A Helical Minibinder Against Bacterial Fluoroacetyl-CoA Thioesterase

The surface covered by the binder was a stretch of β-strands and adjoining loops on bacterial fluoroacetyl-CoA thioesterase, where valine, threonine and phenylalanine side chains lay among charged ones. The 77-residue minibinder met it with two helices. All structures and effects of edits described here were computed rather than measured.

Target sequence: MEITEGLTGEASALVDSSNTARTMGSGDMEVFATPSMIALMEKAATNALKEYLASDSSSVGTVISVRHTAATPLGMTVTARAVLTGVDGKRLVFSVEAFDEKDKIGEGTHERFIVNRERFLTKANGKK

Starting binder: QSPKELRQRIIGAMKKKLKQAEEQGIITSEESFKLFGKMVKRLRELGMSRKELRALLRKVKEASPKEAVEIARKLVQ

In silico complex, binder last:
Amino acid sequence: MEITEGLTGEASALVDSSNTARTMGSGDMEVFATPSMIALMEKAATNALKEYLASDSSSVGTVISVRHTAATPLGMTVTARAVLTGVDGKRLVFSVEAFDEKDKIGEGTHERFIVNRERFLTKANGKK
Amino acid sequence: QSPKELRQRIIGAMKKKLKQAEEQGIITSEESFKLFGKMVKRLRELGMSRKELRALLRKVKEASPKEAVEIARKLVQ
Repeated sequence: MEITEGLTGEASALVDSSNTARTMGSGDMEVFATPSMIALMEKAATNALKEYLASDSSSVGTVISVRHTAATPLGMTVTARAVLTGVDGKRLVFSVEAFDEKDKIGEGTHERFIVNRERFLTKANGKK
Repeated sequence: QSPKELRQRIIGAMKKKLKQAEEQGIITSEESFKLFGKMVKRLRELGMSRKELRALLRKVKEASPKEAVEIARKLVQ
């Protein structure tokens, strides 16, 4: 029940028209978009926390520092994996990686911060 | 250095060695991911002293990629 170093998570996505660079606007080609890979890495990290966060808590992404080192075409599956490597109070550090069916396609670090869900949303909405 | 800081250094050093082991074909990326996660968890659980952590850090830094995999495997046993 406690969030400690060593937690792992993963997430997968099929590369399709919804998540290519062309569709995301991050490039003009029909390959898996860098922002789509980043989103999948974040999903892997949040999956690592899913069973451990209190019901009134969530996490928000604060840092993403990754390399996208290989292209993945339409029709292949990408899997992202995360390992919780550091816990400092509410600050969480993950090692993240992504693979398609053939190659490692990205890696780096990701940080999240544990927040109270209601308080965080109230503060954000207070800008309106 | 605190035990927490020493554990972080060990985690960083081991990640580098496991990446090298993957690149050399010594372990698969899936095996590396599982081993690393278990090692990080076990390292926290063992309650090692600063002296023990410094020795482990030195051992990991001096290890070949193959030796580092064996160090990680022994830690998770």

Each design was made from the best design so far, initially the starting binder, and compared with it.

1. The edits V40->A and R44->E altered binder helix 2, where V40 had rested on target E5 and G6, and R44 had touched T4 and formed a salt bridge with E5. Once they were introduced, the predicted binding became far weaker. No reliable bound arrangement emerged. Lost packing or repulsion from target E5 could have been responsible, but the two edits were not separated.

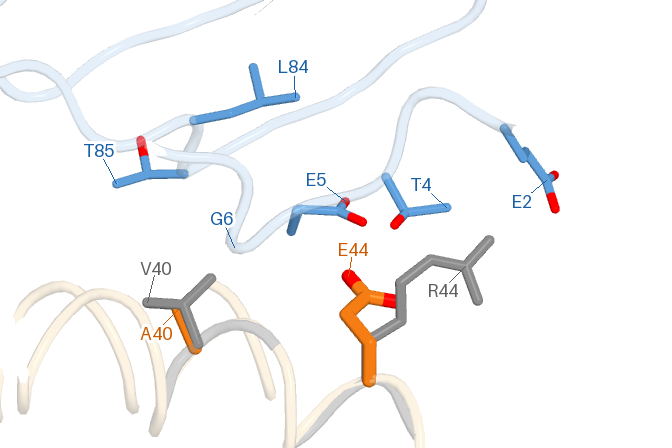
V40->A and R44->E, overlaid on the earlier pose near target T4, E5 and G6, with old side chains gray, new ones orange and target residues blue. The close-ups each come from a single predicted structure, whose polar contacts are dashed; the discussion ignores those that don't recur across predictions.

2. This design combined K4->R with G37->S. Binder K4, in helix 1, had paired with target D88 and hydrogen-bonded to the V87 backbone, while G37, in helix 2, had grazed target G6, T8 and V83. Following these edits, the binder was predicted to bind much more weakly. Its placement was uncertain, leaving open whether the bulkier arginine or the added serine side chain was at fault.

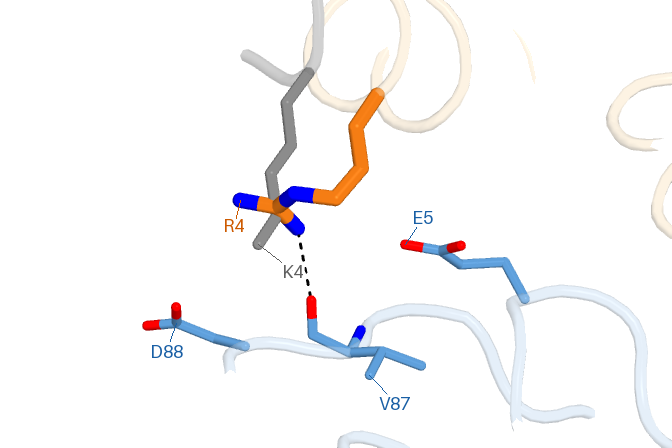
K4->R beside target E5, V87 and D88.

3. F36->W enlarged a helix 2 ring that had lain against target V83 and T85. Compared with the best design so far, it produced far looser predicted binding. The complex could not be modelled with confidence, perhaps because the indole was too large for the space that phenylalanine occupied.

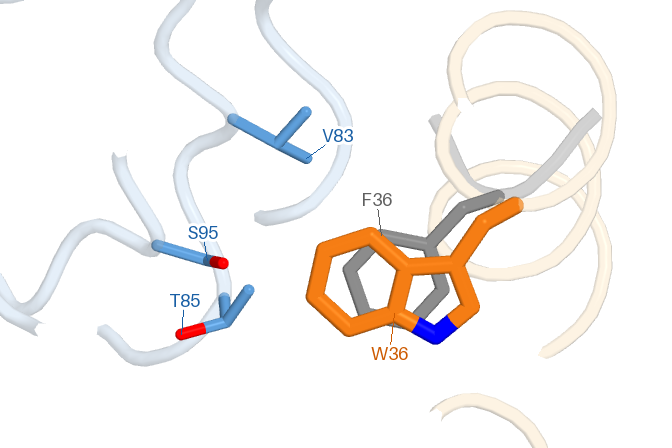
F36->W with target V83, T85 and S95.

4. K15->H replaced the helix 1 lysine that had formed a salt bridge with target E97. Due to this edit, the modelled interaction was undermined. Histidine made no lasting contact, probably being too short and too seldom charged to pair with the glutamate.

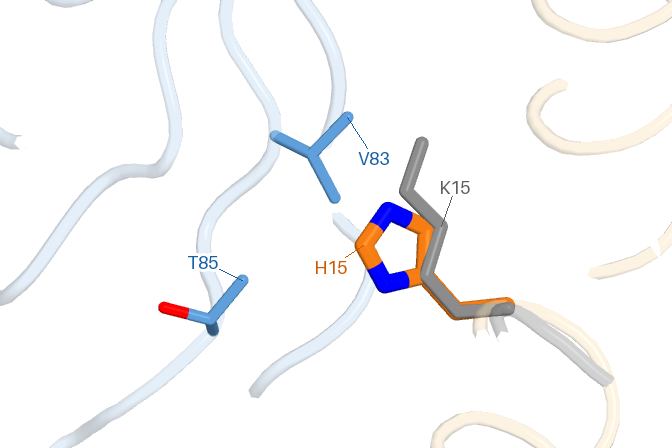
K15->H near target V83 and T85, with the old binder overlaid on the new pose.

5. F33->E placed an acid where a helix 2 ring had covered target T8, R81 and V83. Engineered into the best design so far, it greatly loosened predicted binding. No dependable pose was found, suggesting that a possible charge pair with target R81 could not replace the ring's broad packing.

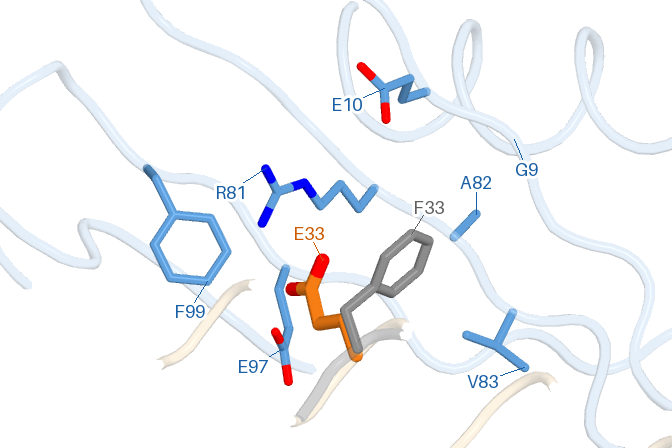
F33->E, overlaid on the earlier pose among target E10, R81, V83 and E97.

6. E22->L removed a helix 1 carboxylate that had sat near the similarly charged target E97. In this variant, predicted recognition of the target was better. Leucine settled against target F99, while binder S29 gained a hydrogen bond to target R81 and binder F33 reached target E10. The edit probably exchanged repulsion for hydrophobic contact, and it was carried forward.

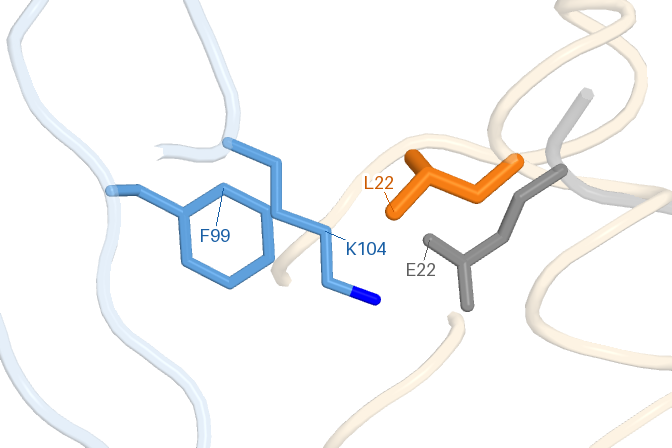
E22->L beside target F99 and K104.

7. R44->K altered the binder arginine that now lay against target T4, hydrogen-bonded to it and paired with E5. With lysine introduced, the modelled binding became neither tighter nor weaker. Only the salt bridge remained, so the T4 contacts appeared dispensable. The edit was not retained.

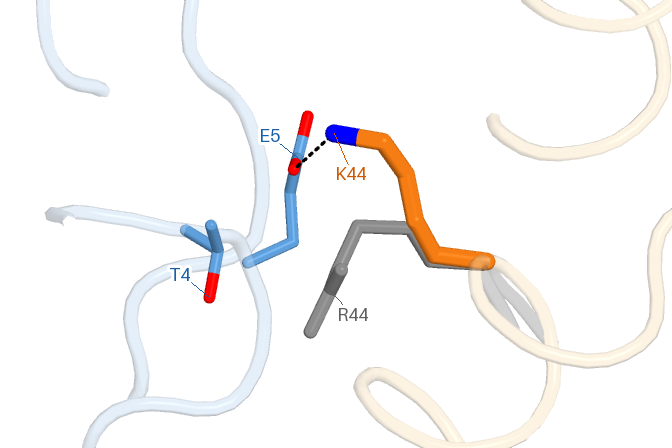
R44->K with target T4 and E5.

8. I11->Y and F33->A were made together. Binder I11, in helix 1, had touched target T85, and F33 had spanned target T8, E10, R81 and V83. Following the edits, the binder was expected to bind more weakly. Tyrosine touched target T85 and E5, hydrogen-bonding to the latter, but alanine only brushed R81 and E97. Among other shifts, binder R7 paired with target E5, binder L22 moved from target F99 to K104, and binder S29 lost its bond to R81. The new contacts may have partly offset the missing ring.

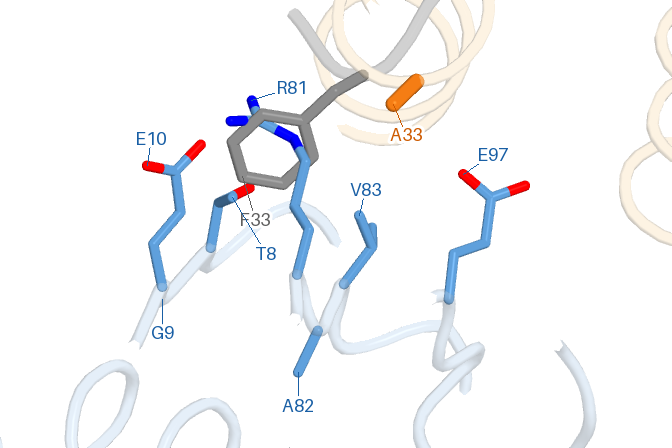
F33->A among target T8, E10, R81 and V83.

9. K16->A and K19->S removed two helix 1 lysines. K16 had made no consistent target contact, whereas K19 had lain against target E107 in a salt bridge. Relative to the best design so far, the pair produced tighter predicted binding, and both were carried forward. Alanine made no regular contact either, and serine only skimmed target E97, K104 and E107. Binder K15 now packed against target E97, although it also approached the positive K104. These contacts did not clearly explain the gain, and neither edit could be credited alone.

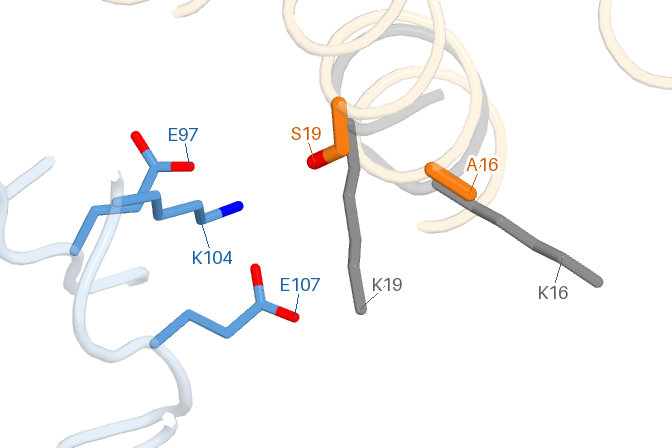
K19->S and K16->A with target E97, K104 and E107.

10. F33->V put a small branched side chain in place of the binder ring covering target T8, E10, R81 and V83. Due to the edit, the computed interaction was severely undermined. Valine reached only T8 and R81, and farther away binder K4 lost its salt bridge with target D88. Hydrophobicity without the ring's breadth seemed insufficient.

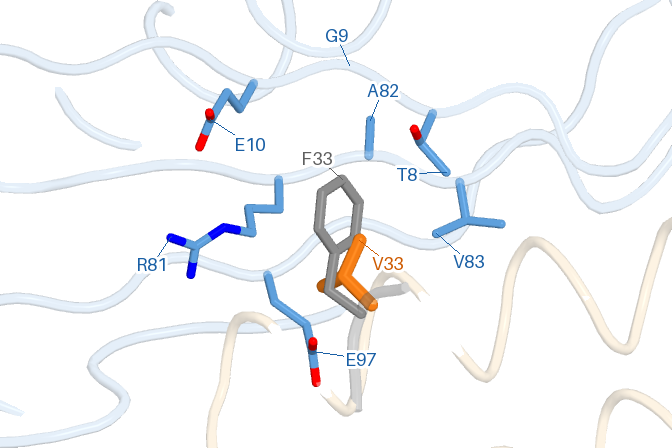
F33->V facing target T8, E10, R81 and V83.

11. K15->L neutralized the binder lysine that had packed and paired with target E97, close to target K104. Built into the best design so far, it loosened predicted binding. Leucine merely grazed target S95. As with histidine, loss of the salt bridge was the likely cost, apparently outweighing any relief of repulsion from K104.

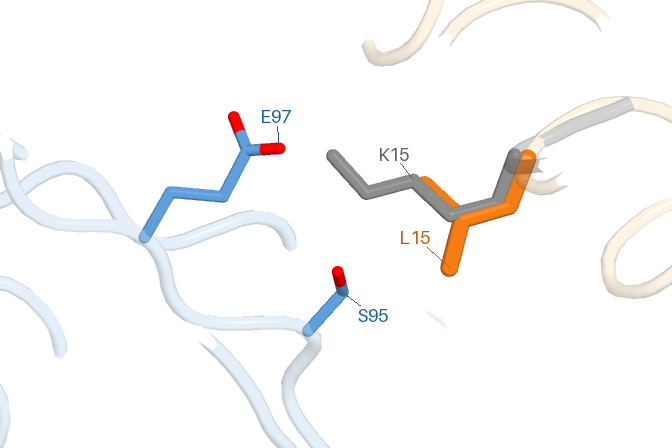
K15->L beside target S95 and E97.

12. V40->R introduced a long, charged side chain where binder valine had rested on target E5 and G6. In this variant, predicted recognition was far poorer. The binder could not be placed reliably. Despite the nearby acid, arginine may have lacked room so close to the target backbone.

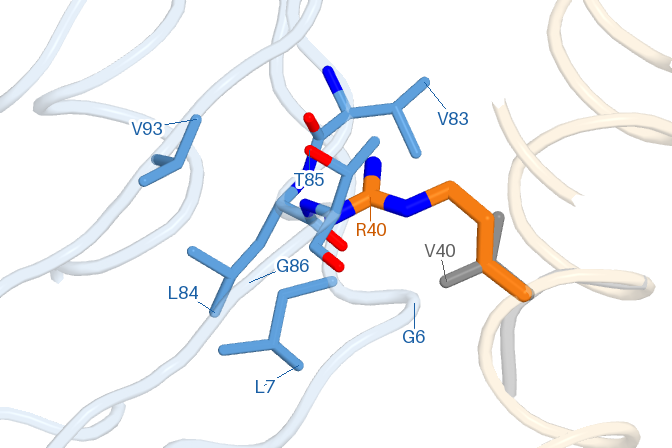
V40->R, overlaid on the earlier pose near target G6, L84 and T85.

13. K41->Y changed a helix 2 residue in only marginal contact with target E5 and G6. Once it was introduced, predicted binding was neither tighter nor weaker, and the edit was set aside. Tyrosine only skirted target T4, E5 and G6, consistent with a peripheral position. Binder R44 lost its hydrogen bond to T4 and its packing against E5 at no evident cost.

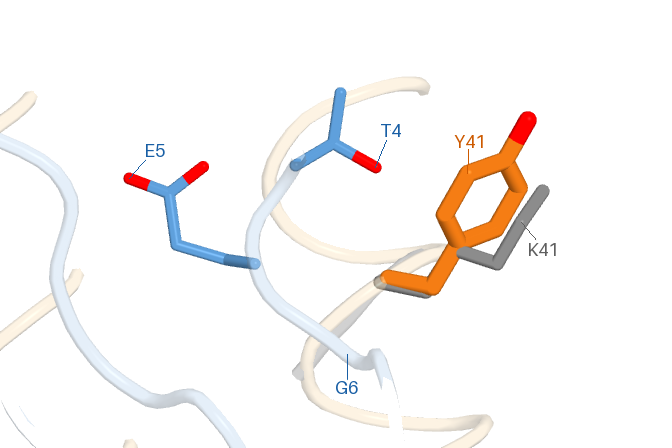
K41->Y near target T4, E5 and G6.

14. G37->V added a side chain where binder glycine had scarcely reached target G6, T8 and V83. Following the edit, the binder was predicted to bind about as strongly as before. Valine lay against T8 and V83, binder S19 hydrogen-bonded to target K104 and E107, and binder E30 paired with target R81. However, binder V40 left target G6 and binder R44 lost its bond to T4. Gains and losses may have cancelled, and glycine was kept.

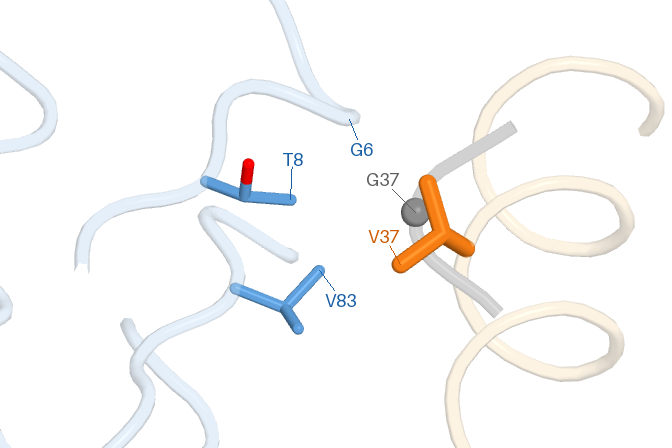
G37->V with target G6, T8 and V83.

15. R44->I removed the binder arginine that had packed along target T4 and E5, with a hydrogen bond to the first and a salt bridge to the second. Compared with the best design so far, it produced roughly equivalent predicted binding and was not adopted. Isoleucine simply leaned on E5, implying that positive charge was not required here.

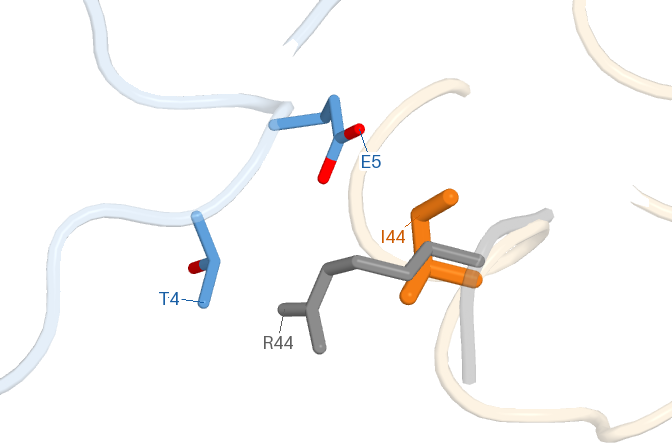
R44->I beside target T4 and E5.

16. F33->Q substituted a flexible amide for the binder ring over target T8, E10, R81 and V83. Due to this edit, the modelled interaction was greatly weakened. Glutamine engaged only R81, through packing and a hydrogen bond, while binder S29 and R44 lost their bonds to target R81 and T4, respectively. A polar contact apparently could not replace coverage across the strands.

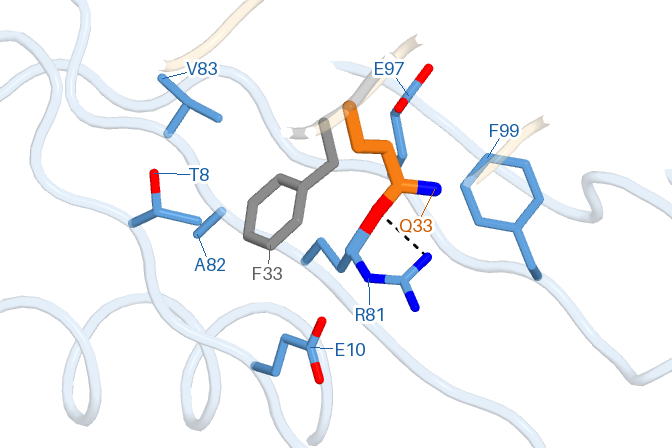
F33->Q among target T8, E10, R81 and V83.

The best design overall was design 9, which carried K16->A, K19->S and E22->L. Its interface was modelled with confidence, and its predicted binding was far better than that of the starting binder.

Final binder: QSPKELRQRIIGAMKAKLSQALEQGIITSEESFKLFGKMVKRLRELGMSRKELRALLRKVKEASPKEAVEIARKLVQ

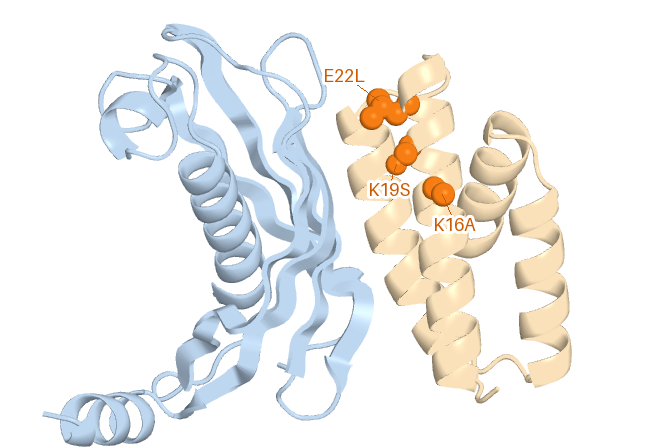
The final complex, with the target pale blue, the binder pale orange and the side chains that differ from the start as orange spheres.

The predictions favored a hydrophobic face on binder helix 2, laid across the strands around target V83. Phenylalanine at binder position 33 had the strongest support, since every design with a smaller or polar residue there fared worse. Position 36 favored phenylalanine over tryptophan, and position 40 compact valine over arginine. Positions 37, 41 and 44 tolerated the single edits tried, although glutamate at 44 combined with alanine at 40 was strongly disfavored.

On binder helix 1, the predictions favored lysine at 15 to pair with target E97, leucine rather than an acid at 22 beside target F99, and alanine and serine together at 16 and 19. Binder K4, Q8 and I11 contacted the strand from target T85 to D88, although none was varied alone, and K4->R combined with G37->S fared very poorly. The main changes to avoid were thus loss of the ring at 33, added bulk at 36 or 40, and loss of the positive partner for target E97.